# Fitting a Minibinder to a Hydroxylase Domain

A tryptophan, broad and aromatic, sits in a loop beside a tyrosine at the site we're looking at today. The site combines strands and loops of an aspartyl/asparaginyl/proline hydroxylase domain-containing protein, and two helices of a 66-residue minibinder lie against it.

Our target: MRYDLEIIKRELTTLPWYKNQIYLQGSSKDMDPIEPTIGQNYLVVDETENKYNIPLFDIPYINGILEEHKLVRTRLMKMKPKTCYYWHNDKTKRLHIPIETHKHCFLLLGDERVHLPADGTAYVIDTTQKHTALNCSKIDRIHIVGAFQ

Our starting binder: EEEEEDDDGFVLSFDDDEDDELFIKKAAKYNPELKRVVRIFKKQPDFDKAVLVKALKILYKQLRKR

The two are predicted to dock like this:
């Protein structure tokens, strides 16, 4: 499914973000979208991400996408140049909408290496397999990343 | 010259591109995760040795933070 990136980017400019991630959906309207209470999130090993299902911002185009795919715990995520995540498995698949990226930004998914271009496509990624992300570029990688239920 | 792979400066050697093939071999021998990344990159038709070296340096730096 291809979306209008210019509309998405316009809505994203309204967000009060200044760190490497901001939640677009939360567990309550009172949740801090940038620095949610960390201790509580780490204690819910058996709890699904499904509780993060309340839109936190008036961003109607993006919120429509989240509802269409029934996404939970959707975040805007920035990955600094020359960084990587730890290898891990997610509980469910992820939807990625690349916003700003470079051809040397990679996902390593099982035994595959992929690059997701910022062309308005929402990519469904099977992150239940062992994976990581690498930013081998000189720019920030910015994606919207949502969890499937 | 006799720089073995016990030097923490390994992470800071982004400009040591004259020995890309040697660096890739050393990284793959050092750690199974790096060996896997080498395999993943070599599997794809758009393999770029310089990009692989950059990826390995990034991943090595993360491993050292543990």
């Amino acid at each position: 499914m291809r979306y209008d990136l210019e509309i998405i980017k316009r809505e994203l400019t309204t967000l009060p973000w200044y760190k490497n991630q901001i939640y677009l959906q939360g567990s309550s309207k009172d949740m801090d979208p940038i620095e949610p209470t960390i201790g509580q999130n780490y204690l819910v090993v058996d709890e699904t991400e499904n509780k993060y299902n309340i839109p936190l911002f008036d961003i109607p185009y993006i919120n429509g996408i989240l509802e269409e795919h029934k996404l939970v715990r959707t975040r805007l995520m920035k990955m600094k140049p020359k960084t990587c995540y730890y290898w891990h498995n997610d509980k469910t698949k992820r939807l990625h909408i690349p916003i700003e990226t470079h051809k040397h930004c990679f996902l390593l998914l099982g035994d595959e290496r992929v690059h997701l271009p910022a062309d308005g496509t929402a990519y469904v990624i099977d992150t239940t397999q062992k994976h990581t992300a690498l930013n081998c570029s000189k720019i920030d990688r910015i994606h919207i990343v949502g969890a499937f239920q | 010259e006799e720089e073995e792979e016990d030097d923490d400066g390994f992470v800071l050697s982004f400009d040591d591109d004259e020995d890309d093939e040697l660096f890739i071999k050393k990284a793959a021998k050092y750690n199974p995760e790096l060996k896997r990344v080498v395999r993943i990159f070599k599997k794809q038709p758009d393999f770029d040795k310089a990009v692989l070296v950059k990826a390995l340096k990034i991943l090595y730096k993360q491993l050292r933070k543990r």

Every structure and outcome here is a computed prediction, and none comes from an experiment. We compare each variant with the working design, the best so far. Residues numbered up to 66 are the binder's, and all higher numbers are the target's.

## 1. Glu33Asp + Ile58Ala

Glu33, on helix 2, grazes Trp87. Ile58, on helix 3, rests against Lys82, Thr83, Cys84, Leu134 and Cys136. From what the model says, the pair likely diminishes binding severely. No reliable pose emerges. I suspect alanine leaves that largely nonpolar patch uncovered, though either mutation could contribute.

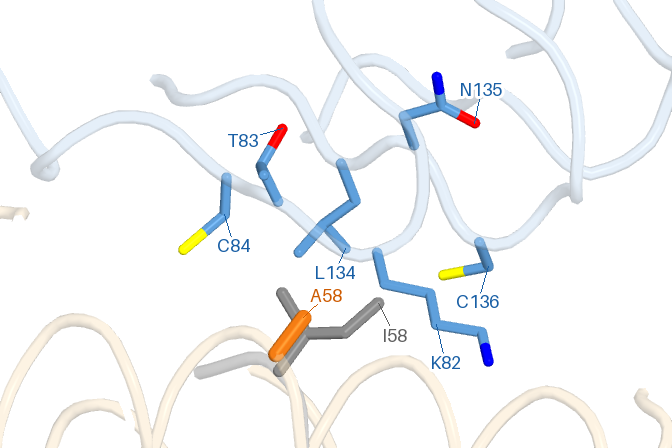
Ile58Ala near Cys84, Leu134 and Cys136, with the old side chain gray, the new one orange and target residues blue. Each close-up shows one of several predicted models, with close polar atoms joined by dashes; the discussion ignores those that don't recur across predictions.

## 2. Val51Leu + Lys61Arg

Both sit on helix 3, where Val51 contacts His104 and Phe106 and Lys61 has no steady partner. Within the binder, these changes increase predicted affinity, and we carry both forward. Leucine keeps valine's contacts and adds Cys136, while arginine brushes Lys82. Leucine's longer reach is a plausible cause, but we can't divide the credit.

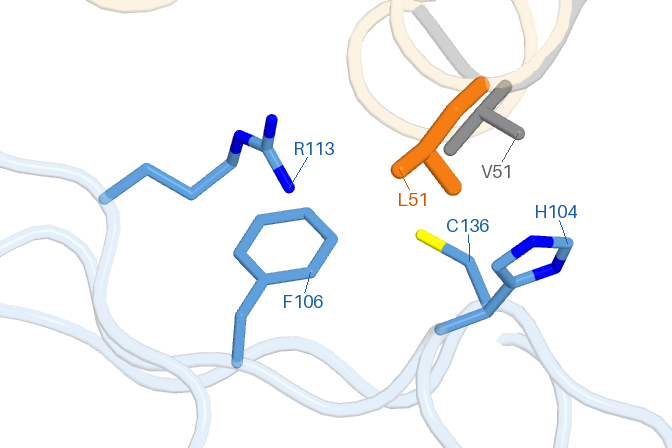
Val51Leu beside His104, Phe106 and Cys136.

## 3. Gln44Ser

Gln44, in the loop between these helices, lies against Arg113 and hydrogen-bonds to its backbone. Where serine takes over, predicted affinity is preserved, and the working design stands. Serine hardly reaches Arg113, and a few other contacts fade, but Lys43 gains a hydrogen bond to Asp111's backbone. Glutamine's contribution seems replaceable.

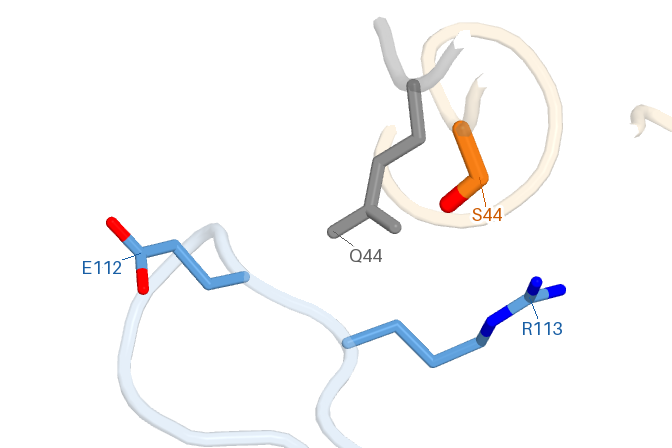
Gln44Ser near Glu112 and Arg113.

## 4. Arg36Lys

Arg36, on helix 2, leans on Trp87 and hydrogen-bonds to Gly110's backbone. Here's my read on the prediction: probably no real difference in affinity, so arginine stays. Lysine only skims Gly110 and Asp111, and Asp46 loses its salt bridge to Arg113. Perhaps a long, positive side chain is enough here.

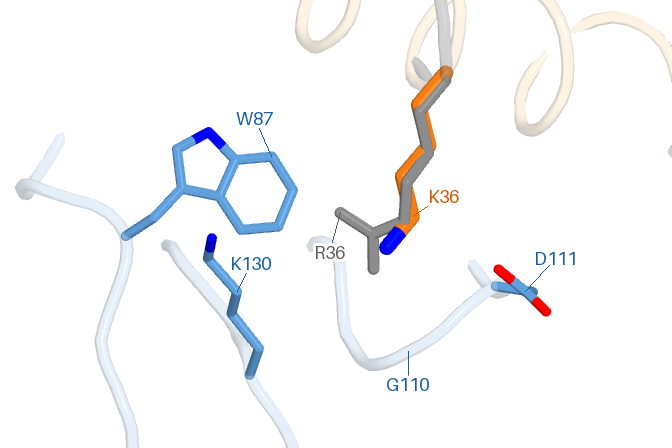
Arg36Lys among Trp87, Gly110, Asp111 and Lys130.

## 5. Arg36Gln + Ala55Val

We replace Arg36 again, along with Ala55, which sits on helix 3 just within reach of Phe106, Leu134 and Cys136. Assuming the binder acquires both, the complex is predicted to be much less stable. Glutamine keeps the Gly110 bond but leaves Trp87. Valine presses on Leu134 and Cys136, and the pose shifts, with Phe41 losing Phe106 and Ile58 losing Leu134. The extra bulk may wedge the helix away, although the lost arginine could also matter.

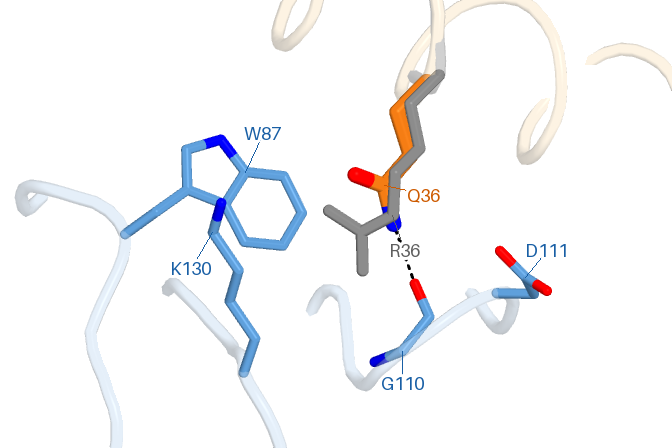
Arg36Gln with Trp87, Gly110, Asp111 and Lys130.

## 6. Gln44Asp

Back to the glutamine that contacts Arg113. For aspartate, the computed binding call is unchanged, and we keep the working design. Despite its complementary charge, aspartate makes only glancing contact with Arg113. Asp46's salt bridge disappears while Lys43 bonds to Asp111's backbone, so the changes may offset each other.

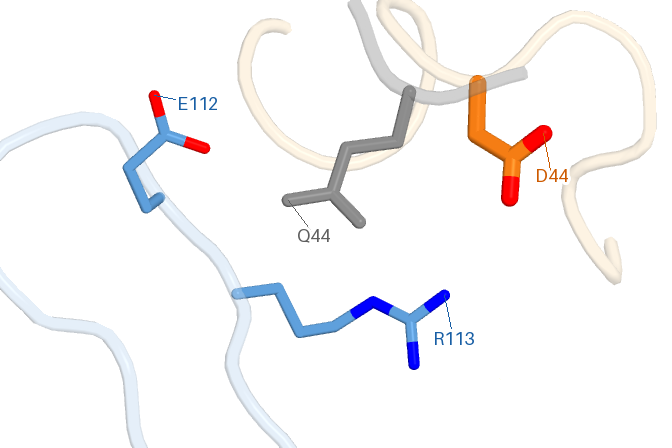
Gln44Asp near Glu112 and Arg113.

## 7. Asp46Asn

Asp46, in the same loop, forms a salt bridge with Arg113. From what the model says, asparagine likely has no effect on binding, and we leave it aside. It finds no lasting partner, and Gln44 also leaves Arg113, while Lys43 and Arg66 gain contacts. The bridge may be worth little because water competes for such charges.

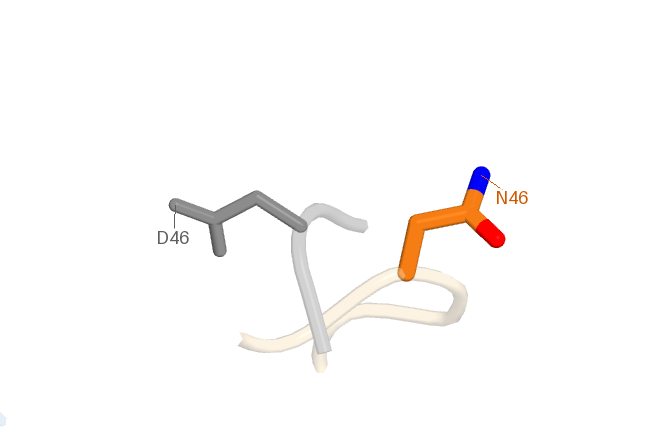
Asp46Asn, with the old binder overlaid on the new pose and no target residue near enough to draw.

## 8. Gln62Ala

Gln62, on helix 3, touches Cys84 and Tyr86 and hydrogen-bonds to the backbones of Cys84 and Tyr85. Within the binder, this change increases predicted affinity, giving us a new working design. Alanine gives up those bonds but keeps Tyr86. Now Leu59 also meets Tyr86, Glu33 hydrogen-bonds to it, and Ile40 reaches Leu108. My inference is that a smaller side chain lets both helices settle more snugly.

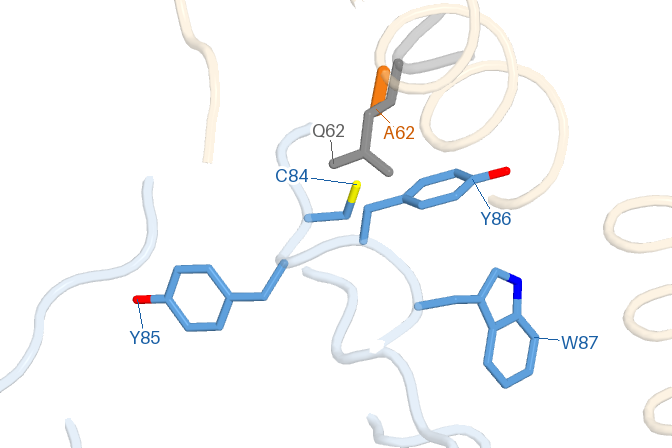
Gln62Ala beside Cys84, Tyr85, Tyr86 and Trp87.

## 9. Val37Ser + Lys43Pro

On helix 2, Val37 nestles against Trp87 and Leu108, and Lys43 forms a salt bridge with Asp111. Where both mutations are made, predicted affinity falls steeply. The model finds no convincing pose. Serine puts a polar group against a greasy surface, and proline removes a charge and can disrupt a helix. Either could be responsible.

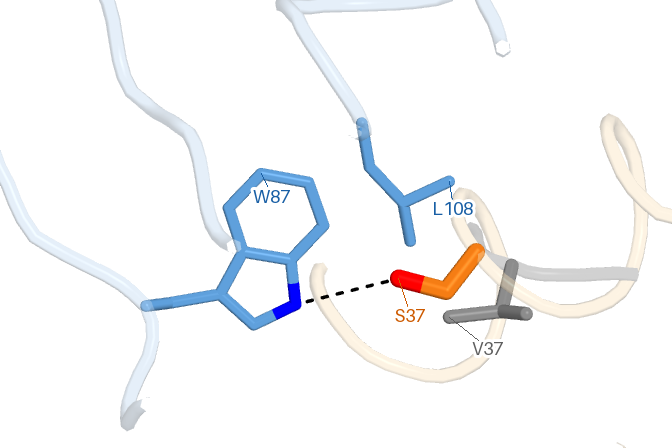
Val37Ser next to Trp87 and Leu108.

## 10. Lys49Leu

Lys49, on helix 3, makes no consistent contact with the target. Here's my read on the prediction: probably a loss in affinity. Leucine makes none either. Elsewhere, Glu33 loses its Tyr86 bond, and Arg36 replaces Lys43 as Asp111's partner. The local contacts don't explain this result.

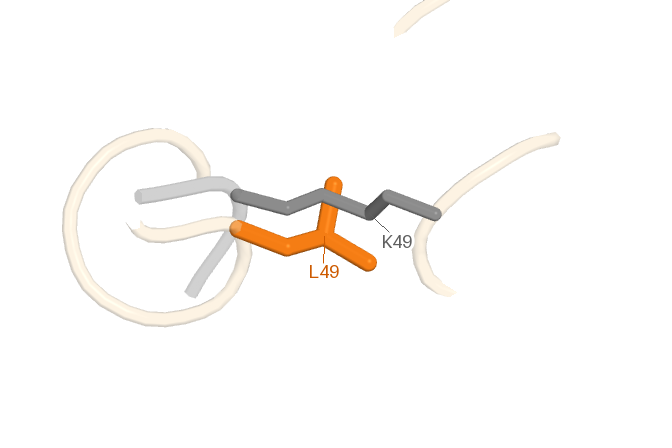
Lys49Leu, with no target residue near enough to draw.

## 11. Arg36Ser + Leu51Met

Arg36 touches Trp87 and Gly110, close to the like-charged Lys130, while Leu51 covers His104, Phe106 and Cys136. Assuming the binder acquires this pair, the modelled complex is far less stable. Methionine keeps leucine's partners, but serine holds on to nothing, and new hydrogen bonds from Lys43 and Gln44 don't compensate. Since lysine is tolerated at 36, I suspect lost length or charge, without clearing methionine.

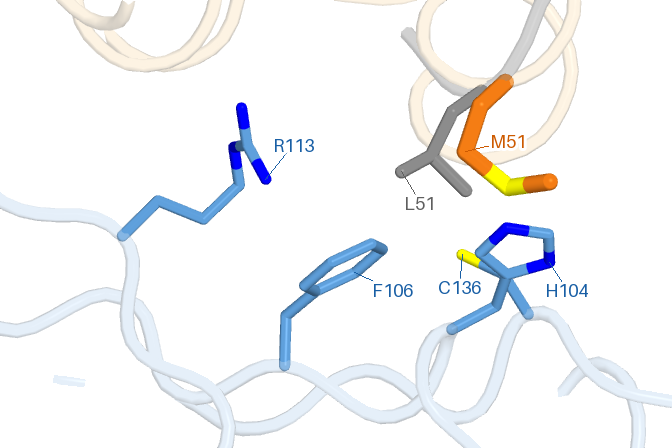
Leu51Met against His104, Phe106 and Cys136.

## 12. Asp46Asn

We revisit the salt bridge to Arg113, now with Ala62 present. The computed binding call is unchanged, so aspartate stays. Asparagine again has no steady contact, while Gln44 gains a hydrogen bond to Arg113. The bridge looks dispensable in both settings.

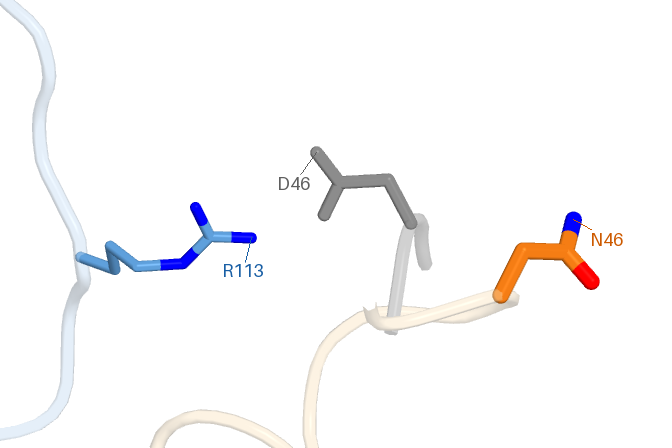
Asp46Asn near Arg113.

## 13. Glu1Asp

Glu1, at the binder's N-terminus, has no regular partner on the target. From what the model says, aspartate likely leaves binding as it is, and we don't adopt it. It keeps the charge and also stays off the interface, which probably explains the tie.

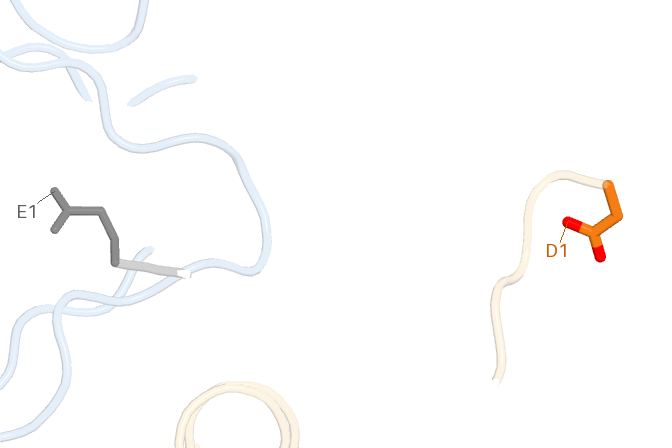
Glu1Asp, with the old binder overlaid on the new pose and no target residue near enough to draw.

## 14. Asp46Glu + Ile58Gln

Asp46 pairs with Arg113, and Ile58 covers the patch around Cys84, Leu134 and Cys136. Within the binder, these changes sharply decrease predicted affinity. No dependable pose remains. Because position 46 tolerates asparagine, the likelier cause is glutamine's polar amide on a nonpolar patch.

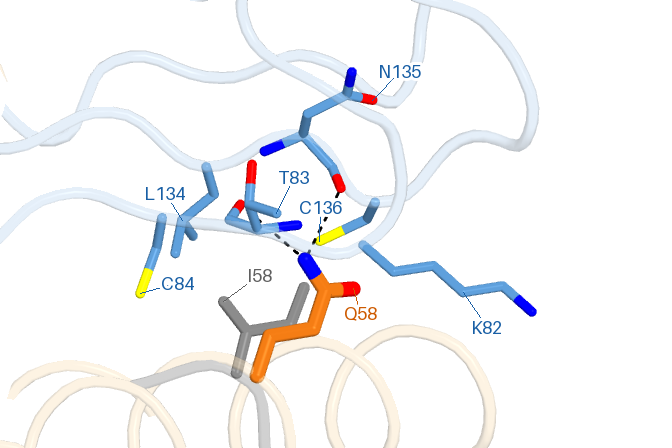
Ile58Gln facing Cys84, Leu134 and Cys136.

## 15. Glu1Leu + Glu3Lys

Neither of these N-terminal glutamates steadily touches the target. Where both are replaced, predicted affinity is preserved, and the working design stands. The new residues stay clear too, so the target seems indifferent to charge at this end.

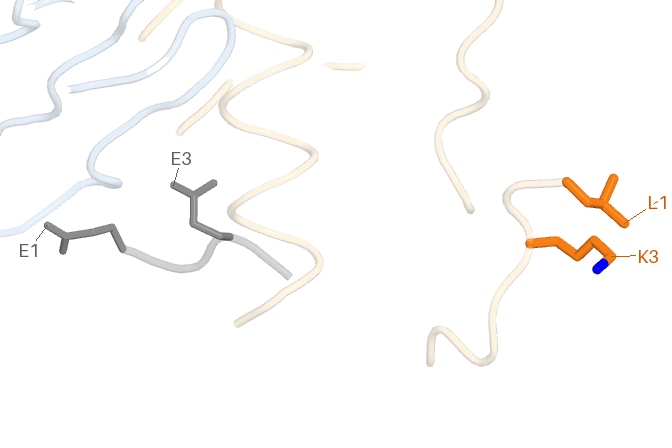
Glu1Leu + Glu3Lys, with the old binder overlaid on the new pose and no target residue near enough to draw.

## 16. Gln44Glu + Leu51Ile

Gln44 rests on Arg113, and Leu51 spans His104, Phe106 and Cys136. Here's my read on the prediction: probably a loss in affinity. Glutamate still touches Arg113, but isoleucine misses Cys136. Arg36 and Lys43 gain polar contacts, while Glu33 leaves Tyr86 and Trp87 and Ile40 leaves Leu108. Isoleucine, like valine, branches near the backbone and may lack the reach, though glutamate could share the blame.

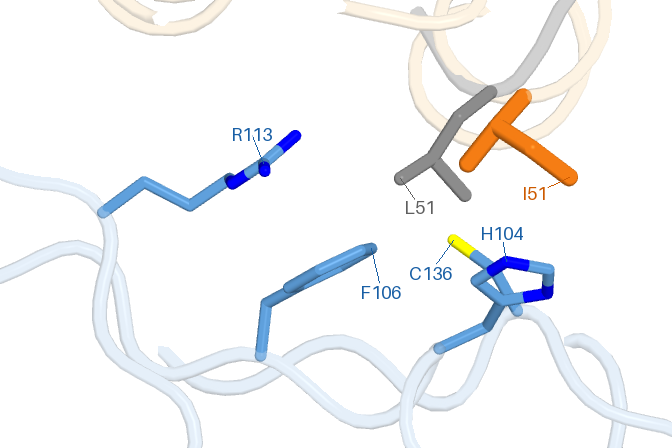
Leu51Ile beside His104, Phe106 and Cys136.

## 17. Ile58Ser + Leu59Phe

Ile58 occupies its patch from Lys82 to Cys136, and its neighbor Leu59 touches Cys84, Tyr86 and Leu134. Assuming the binder acquires both mutations, the complex is predicted to be less stable. The pose shifts, serine retains only a new hydrogen bond to Lys82's backbone, and phenylalanine keeps Cys84 and Tyr86 but loses Leu134. Lost nonpolar packing is my likeliest explanation, though neither mutation is tested alone.

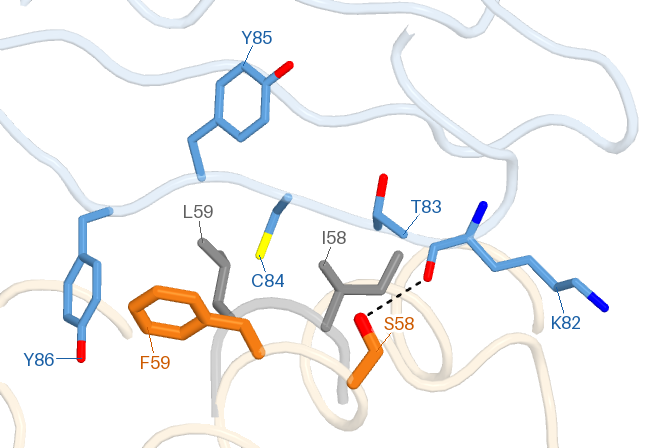
Ile58Ser + Leu59Phe near Lys82, Cys84 and Tyr86, with the old binder overlaid on the new pose.

## What this target wants

The best design carries Val51Leu + Lys61Arg + Gln62Ala. It is predicted to bind better than the start, with a confidently modelled interface.

Its sequence: EEEEEDDDGFVLSFDDDEDDELFIKKAAKYNPELKRVVRIFKKQPDFDKALLVKALKILYRALRKR

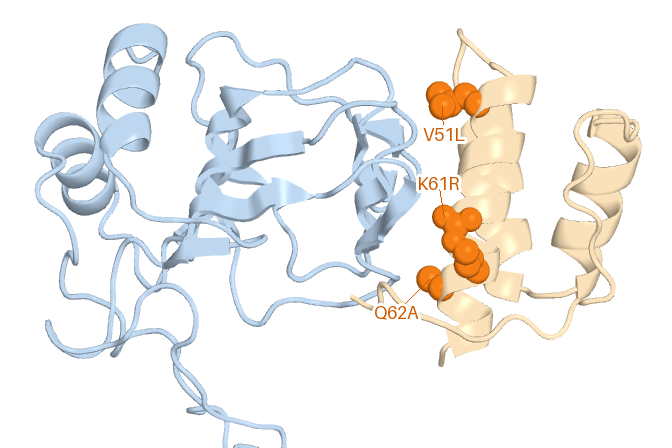
The final complex, with the target pale blue, the binder pale orange and the changed side chains as orange spheres.

On helix 3, the predictions favor nonpolar side chains of the right shape: Leu51 spanning His104, Phe106 and Cys136, Ile58 and Leu59 over Cys84 and Leu134, and a small Ala62 against Tyr86. Arg61, which arrives together with Leu51, ends up hydrogen-bonded to Lys82's backbone.

On helix 2, they favor nonpolar packing from Val37 on Trp87 and Leu108, with Ile40 and Phe41 extending it toward Arg113, though those two are never varied. Position 36 appears to want a long, positive side chain, and Glu33 engages Tyr86 and Lys130. Positions 44 and 46 and the N-terminus look more forgiving.

The predictions argue against leucine at 49 and, from paired mutations only, against small or polar residues at 58, extra bulk at 55, isoleucine at 51, and serine at 37 with proline at 43. Overall, they favor close nonpolar fit over additional hydrogen bonds.